Student: The target is a DUF7662 domain-containing protein from Pseudomonadota, possibly just one domain of it, and the binder is a nanobody.

Target sequence: MREKNKMRKYAALHSHLSRRNGRPEMLTFEDIEQIIGKPLPESASKHRSFWANDNQDHHSHARAWMKAGYRVAYLDREQKVVRFERTR

Starting nanobody: QVQLVESGGGLVQSGDSLRLSCTASGRISSFHTLGWYRQAPGKRRELVADISGRGFTDYADSVKGRFTISRDNTKDTVYLQMNSLKPEDTAVYYCNAYSLRGGKDYWGKGTQVTVSS

A model of the two together, with the target as the first chain:
């Protein structure tokens, strides 16, 4: 089975960022949970590597924002805020 | 379901100002982004301006410095102040509200703005 089934958890994040059409976007972790309709895993809060711009197949969350043409440009795990910016 | 009702459109001359209003049937504070789009005949709908719940604004290059988006959460209303209007601004202007939950867009019916030279 391909990781595309896990991509469905983050499909709404992809759609949200695609709607921004390359404009910068700042989201809290709670905002992202509202978008995807599910809680983020503990690793989102515990490991900055969760937010790495890594386009490997098993990183379905990163593939969602990267396929929308974005990268994580700023992360504040204490305030639980992520800034997405257009990939150059 | 949220209903969005635009008002304030009309026929004006080049150089005039107009203020568009969009009133929502629900609380606009529940939306991530509120915005104005426009569509001229034969063209695709394009973003004019949007404003986030945190107050961050973004504008199309063609309207920067002339248009200002604002919101009043107590009146559930978003505004577009359009100054120094040009014939190129002629379009139907649509109000948009975007909900994070489910990634849903809500659209008004639009209001016509016509700018004569």

Where do they meet?

Tutor: The site on the target spans helical residues, including H16, R19, R20, D31 and I35, a strand from E25 to T28, and the loop residue R23. All the structures and effects we discuss are a model's predictions, plausible but unverified by experiment.

Student: What does R101Y do in the binder's CDR3?

Tutor: It is predicted to weaken binding. R101 only grazes target Q34, and the variant has no reliable pose, so the contacts don't explain the loss.

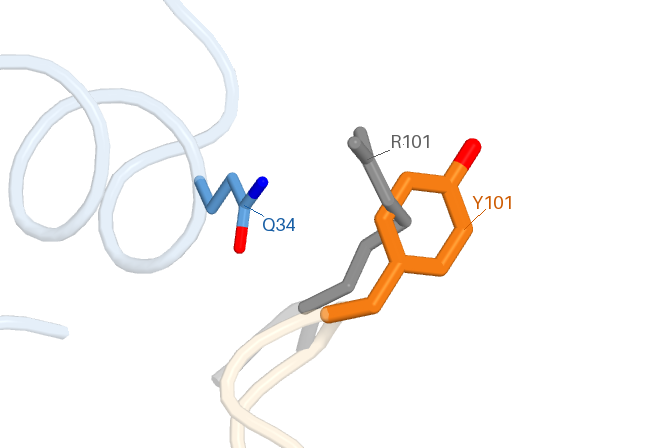
R101Y beside target Q34, with the old side chain in gray, the new one in orange and the target's residues in blue. Here and below, any dashes link polar atoms that lie close in one sampled model; a bond that most other predictions lack is treated as absent in the text.

Student: And L100I, next door?

Tutor: This variant is less likely to bind, by the model. L100 rests against target D31 and I35. Isoleucine branches closer to the backbone and may fit differently, but its placement is too uncertain to tell.

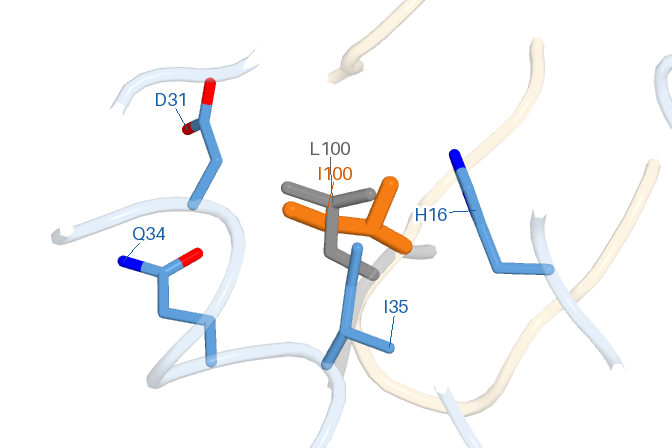
L100I with target H16, D31, Q34 and I35.

Student: What about N96R, also in CDR3?

Tutor: It is predicted to weaken binding sharply. N96 hydrogen-bonds to target R19. No dependable pose emerges for the variant, but a long, positive side chain would plausibly crowd and repel that arginine.

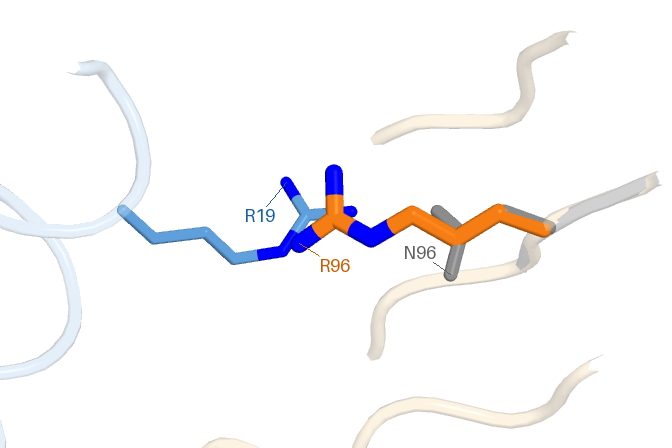
N96R near target R19, with the variant laid onto the earlier pose.

Student: How does G103L fare in the same loop?

Tutor: By the model, it is far more likely to bind, and it replaces the starting design as our baseline. Glycine makes no lasting contact, whereas leucine lies against target S15, H16 and I35. The gain probably comes from burying helical surface that glycine leaves uncovered.

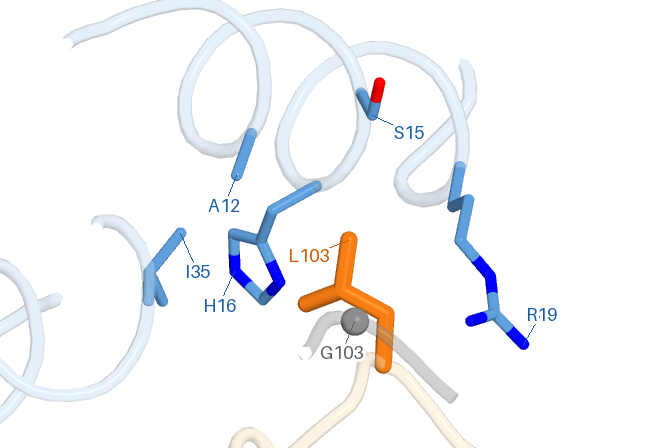
G103L with target A12, S15, H16, R19 and I35.

Student: With L103 in place, what about D50P+D58E in CDR2?

Tutor: The pair is predicted to weaken binding greatly. In the baseline, D50 forms salt bridges with target R20 and R23, and D58 with R23. The variant docks differently, with P50 against target M26, and E58 touching target Y74 and pairing with R83. Losing the acid at 50 may undo the original arrangement, though the two substitutions aren't separated here.

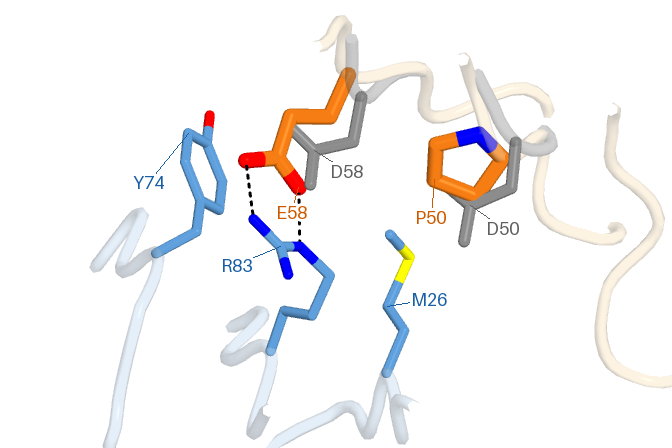
D50P+D58E with target M26, Y74 and R83, with the old binder laid onto the new pose.

Student: And D58W alone?

Tutor: That makes the nanobody much less likely to bind, by the model. The salt bridge to target R23 gives way to packing against R23 and P24. In this background, the ring apparently doesn't make up for the lost charge.

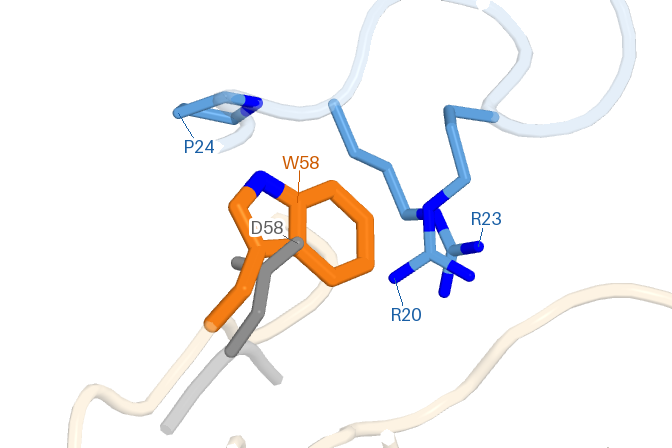
D58W with target R20, R23 and P24.

Student: What happens with Y98E+L100I in CDR3?

Tutor: Predicted binding weakens greatly. Y98 hydrogen-bonds to target H16 and lies against H16 and R19, while L100 covers target D31 and I35. The variant can't be placed reliably. Losing the aromatic ring is a plausible cause, but L100I may contribute.

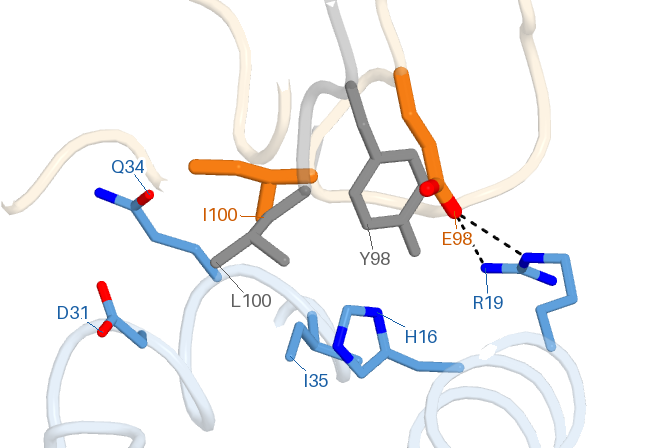
Y98E+L100I with target H16, R19, D31, Q34 and I35.

Student: How about T33D+D58W, spanning CDR1 and CDR2?

Tutor: Together they are predicted to strengthen binding, and both join the baseline. T33 only brushes target R20, but D33 forms salt bridges with R19 and R20. W58 again trades a salt bridge for packing against target R23. Since D58W alone does poorly on the same baseline, T33D makes the difference, probably by supplying negative charge to the arginine cluster.

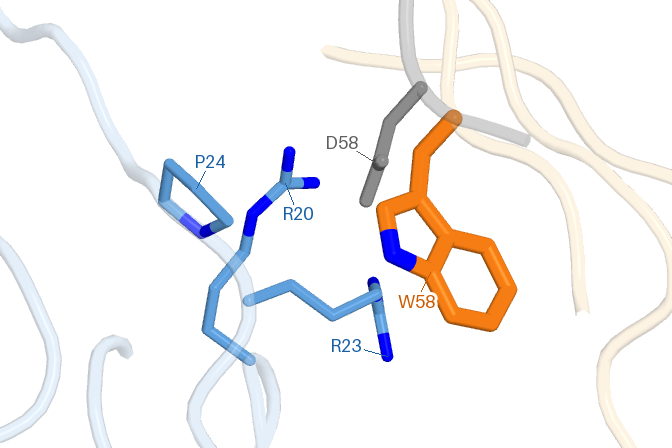
The D58W substitution of this pair, with target R20, R23 and P24.

Student: From there, what does D50E+L100I do?

Tutor: The variant is more likely to bind, by the model, and becomes the baseline. E50 keeps the salt bridges to target R20 and R23. I100 still touches target D31 and I35 but drops the Q34 contact that L100 has in the preceding baseline, and binder L103 loses target H16. These contacts don't explain the gain. Glutamate's longer reach may help, as L100I alone is unfavorable in the starting design, but that is a different background.

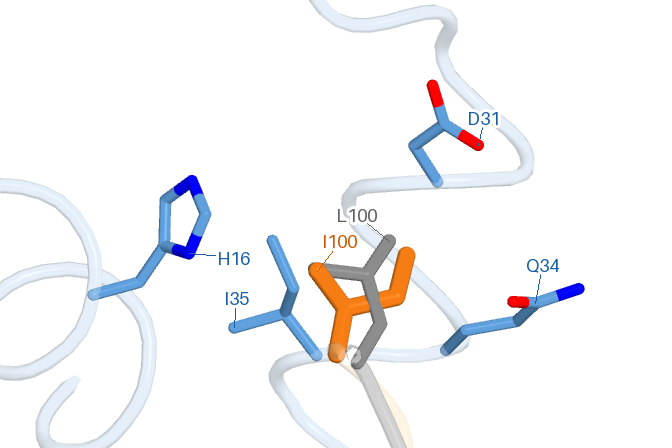
The L100I substitution of this pair, with target H16, D31, Q34 and I35.

Student: What about H32R in CDR1?

Tutor: It is predicted to weaken binding. H32 hydrogen-bonds to target E25, while arginine forms salt bridges with E25 and D31 and a hydrogen bond to the M26 backbone. That looks richer, so the contacts alone don't account for the result. Immobilizing a flexible, charged side chain and stripping away its water may cost more than the new bonds return.

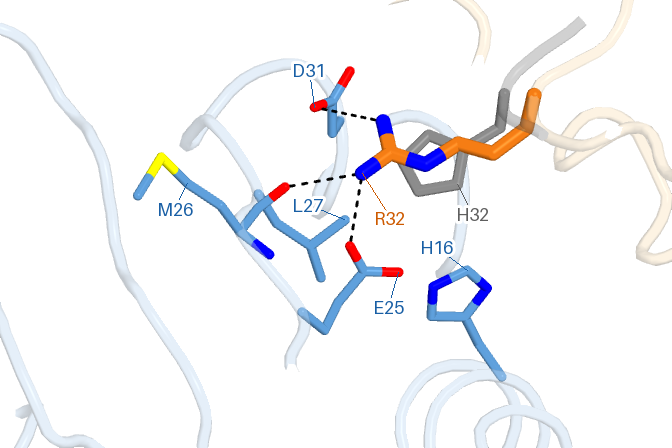
H32R with target H16, E25, M26, L27 and D31.

Student: And E50Y+Y98W?

Tutor: By the model, this variant is far less likely to bind, and it has no trustworthy pose. Tyrosine removes the charge that pairs with target R20 and R23. Tryptophan puts a bulkier ring, lacking the hydroxyl, where Y98 meets target H16 and R19. Either could be responsible.

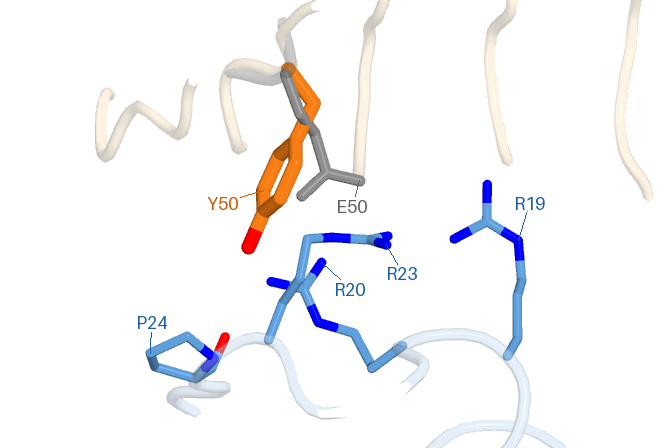
E50Y with target R19, R20, R23 and P24, with the variant laid onto the earlier pose.

Student: What if E50D+W58D restores both original aspartates?

Tutor: That is predicted to weaken binding considerably. D50 retains the salt bridges to target R20 and R23, but D58 hardly reaches R23, which W58 lies against. Lost packing, the shorter acid at 50, or both may matter. The best residue at 58 may well depend on its neighbors.

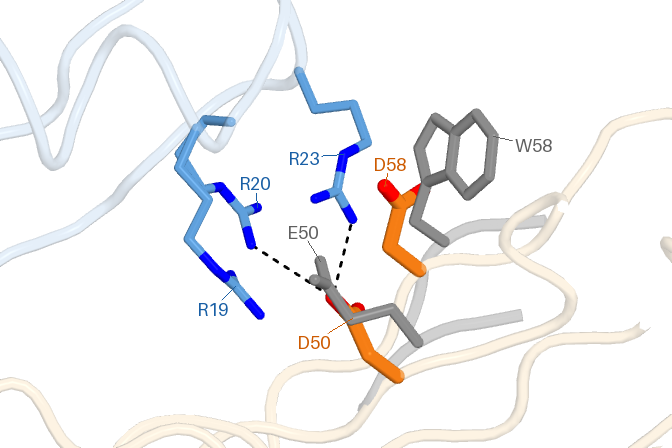
E50D+W58D with target R19, R20 and R23.

Student: How does H32R+K104Q do?

Tutor: It is less likely to bind than the baseline, by the model. R32 again replaces histidine's hydrogen bond with links to target E25, D31 and M26. In CDR3, neither K104 nor Q104 holds a stable contact, and removing that positive charge doesn't rescue H32R.

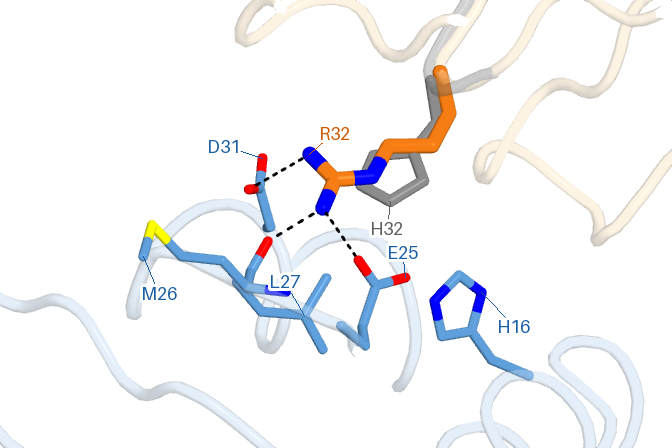
The H32R substitution of this pair, with target H16, E25, M26, L27 and D31.

Student: What does E50Q do?

Tutor: Predicted binding becomes much weaker. Glutamine is about the size of glutamate but neutral, and the salt bridges to target R20 and R23 shrink to a hydrogen bond with R23. Binder D33 and N96 also lose their bonds to target R19. This suggests that the charge at 50 helps hold the wider network together.

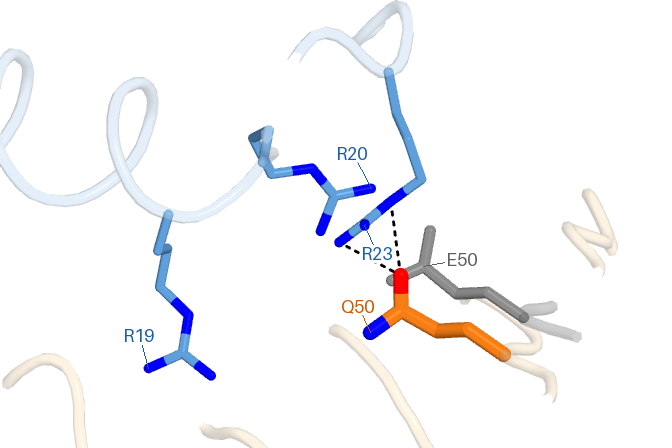
E50Q with target R19, R20 and R23.

Student: And L103M?

Tutor: Methionine leaves the nanobody less likely to bind, by the model. In this baseline L103 sits against target A12 and I35. M103 lies on S15 and H16 instead, and binder N96 loses its hydrogen bond to target R19. Leucine's branched shape may suit the patch around I35 better than a flexible chain does.

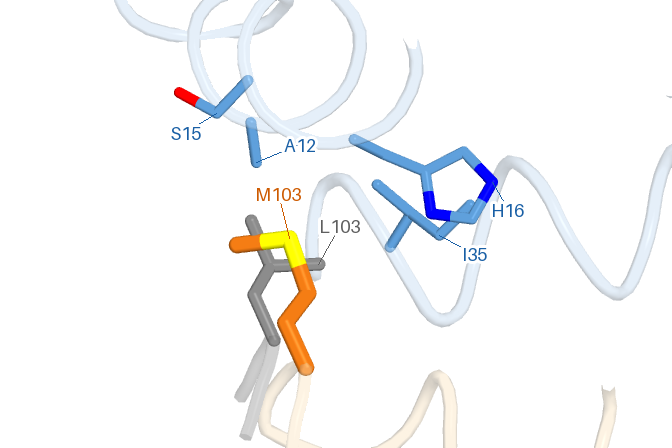
L103M with target A12, S15, H16 and I35.

Student: What about Y98E by itself?

Tutor: It is predicted to weaken binding severely, and no convincing pose emerges. Glutamate might seem a good partner for target R19, but it removes the ring that lies against H16 and R19, along with tyrosine's hydrogen bond to H16. Charge apparently can't replace that fit.

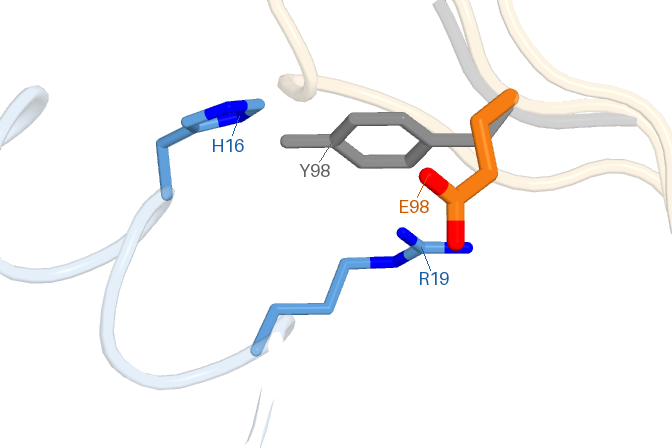
Y98E with target H16 and R19, with the variant laid onto the earlier pose.

Student: Which design comes out best overall?

Tutor: The one carrying T33D+D50E+D58W+L100I+G103L. By the model, it is far more likely to bind than the starting nanobody, and its interface is predicted with confidence.

Final sequence: QVQLVESGGGLVQSGDSLRLSCTASGRISSFHDLGWYRQAPGKRRELVAEISGRGFTWYADSVKGRFTISRDNTKDTVYLQMNSLKPEDTAVYYCNAYSIRGLKDYWGKGTQVTVSS

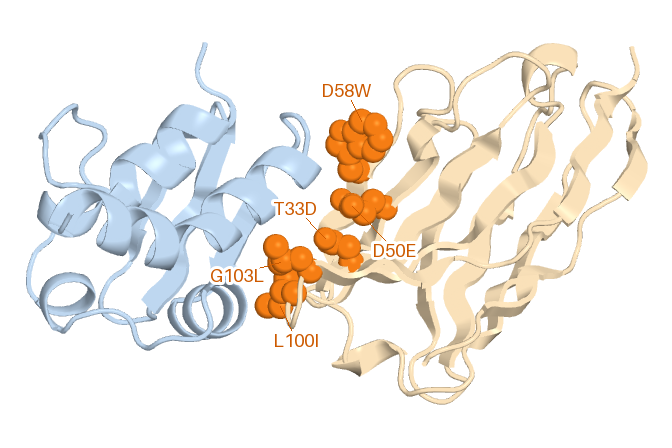
The whole final complex, with the target in pale blue, the binder in pale orange and the side chains that differ from the start as orange spheres.

Student: So what does this target want from a binder?

Tutor: The predictions favor acids facing its arginines. Binder D33 pairs with target R19 and R20, despite the like charge of target E25 nearby, while E50 pairs with R20 and R23, and D105 with R19. Around them, binder N96 hydrogen-bonds to R19, and W58 and framework L47 rest against R23.

They also favor close packing along the helices, with tyrosine at 98 against target H16 and R19, leucine at 103 against A12 and I35, and a branched hydrophobic residue at 100 against D31 and I35. The target's acids E25 and D31 are met by binder H32 and R54, respectively. No variant probes L47, R54 or D105, and W58 and I100 appear in improved designs only alongside another substitution.

The predictions argue against removing the charge at 50, putting an acid at 98, introducing arginine at 32 or 96, and using tyrosine at 101, methionine at 103 or tryptophan at 58 without the acid at 33.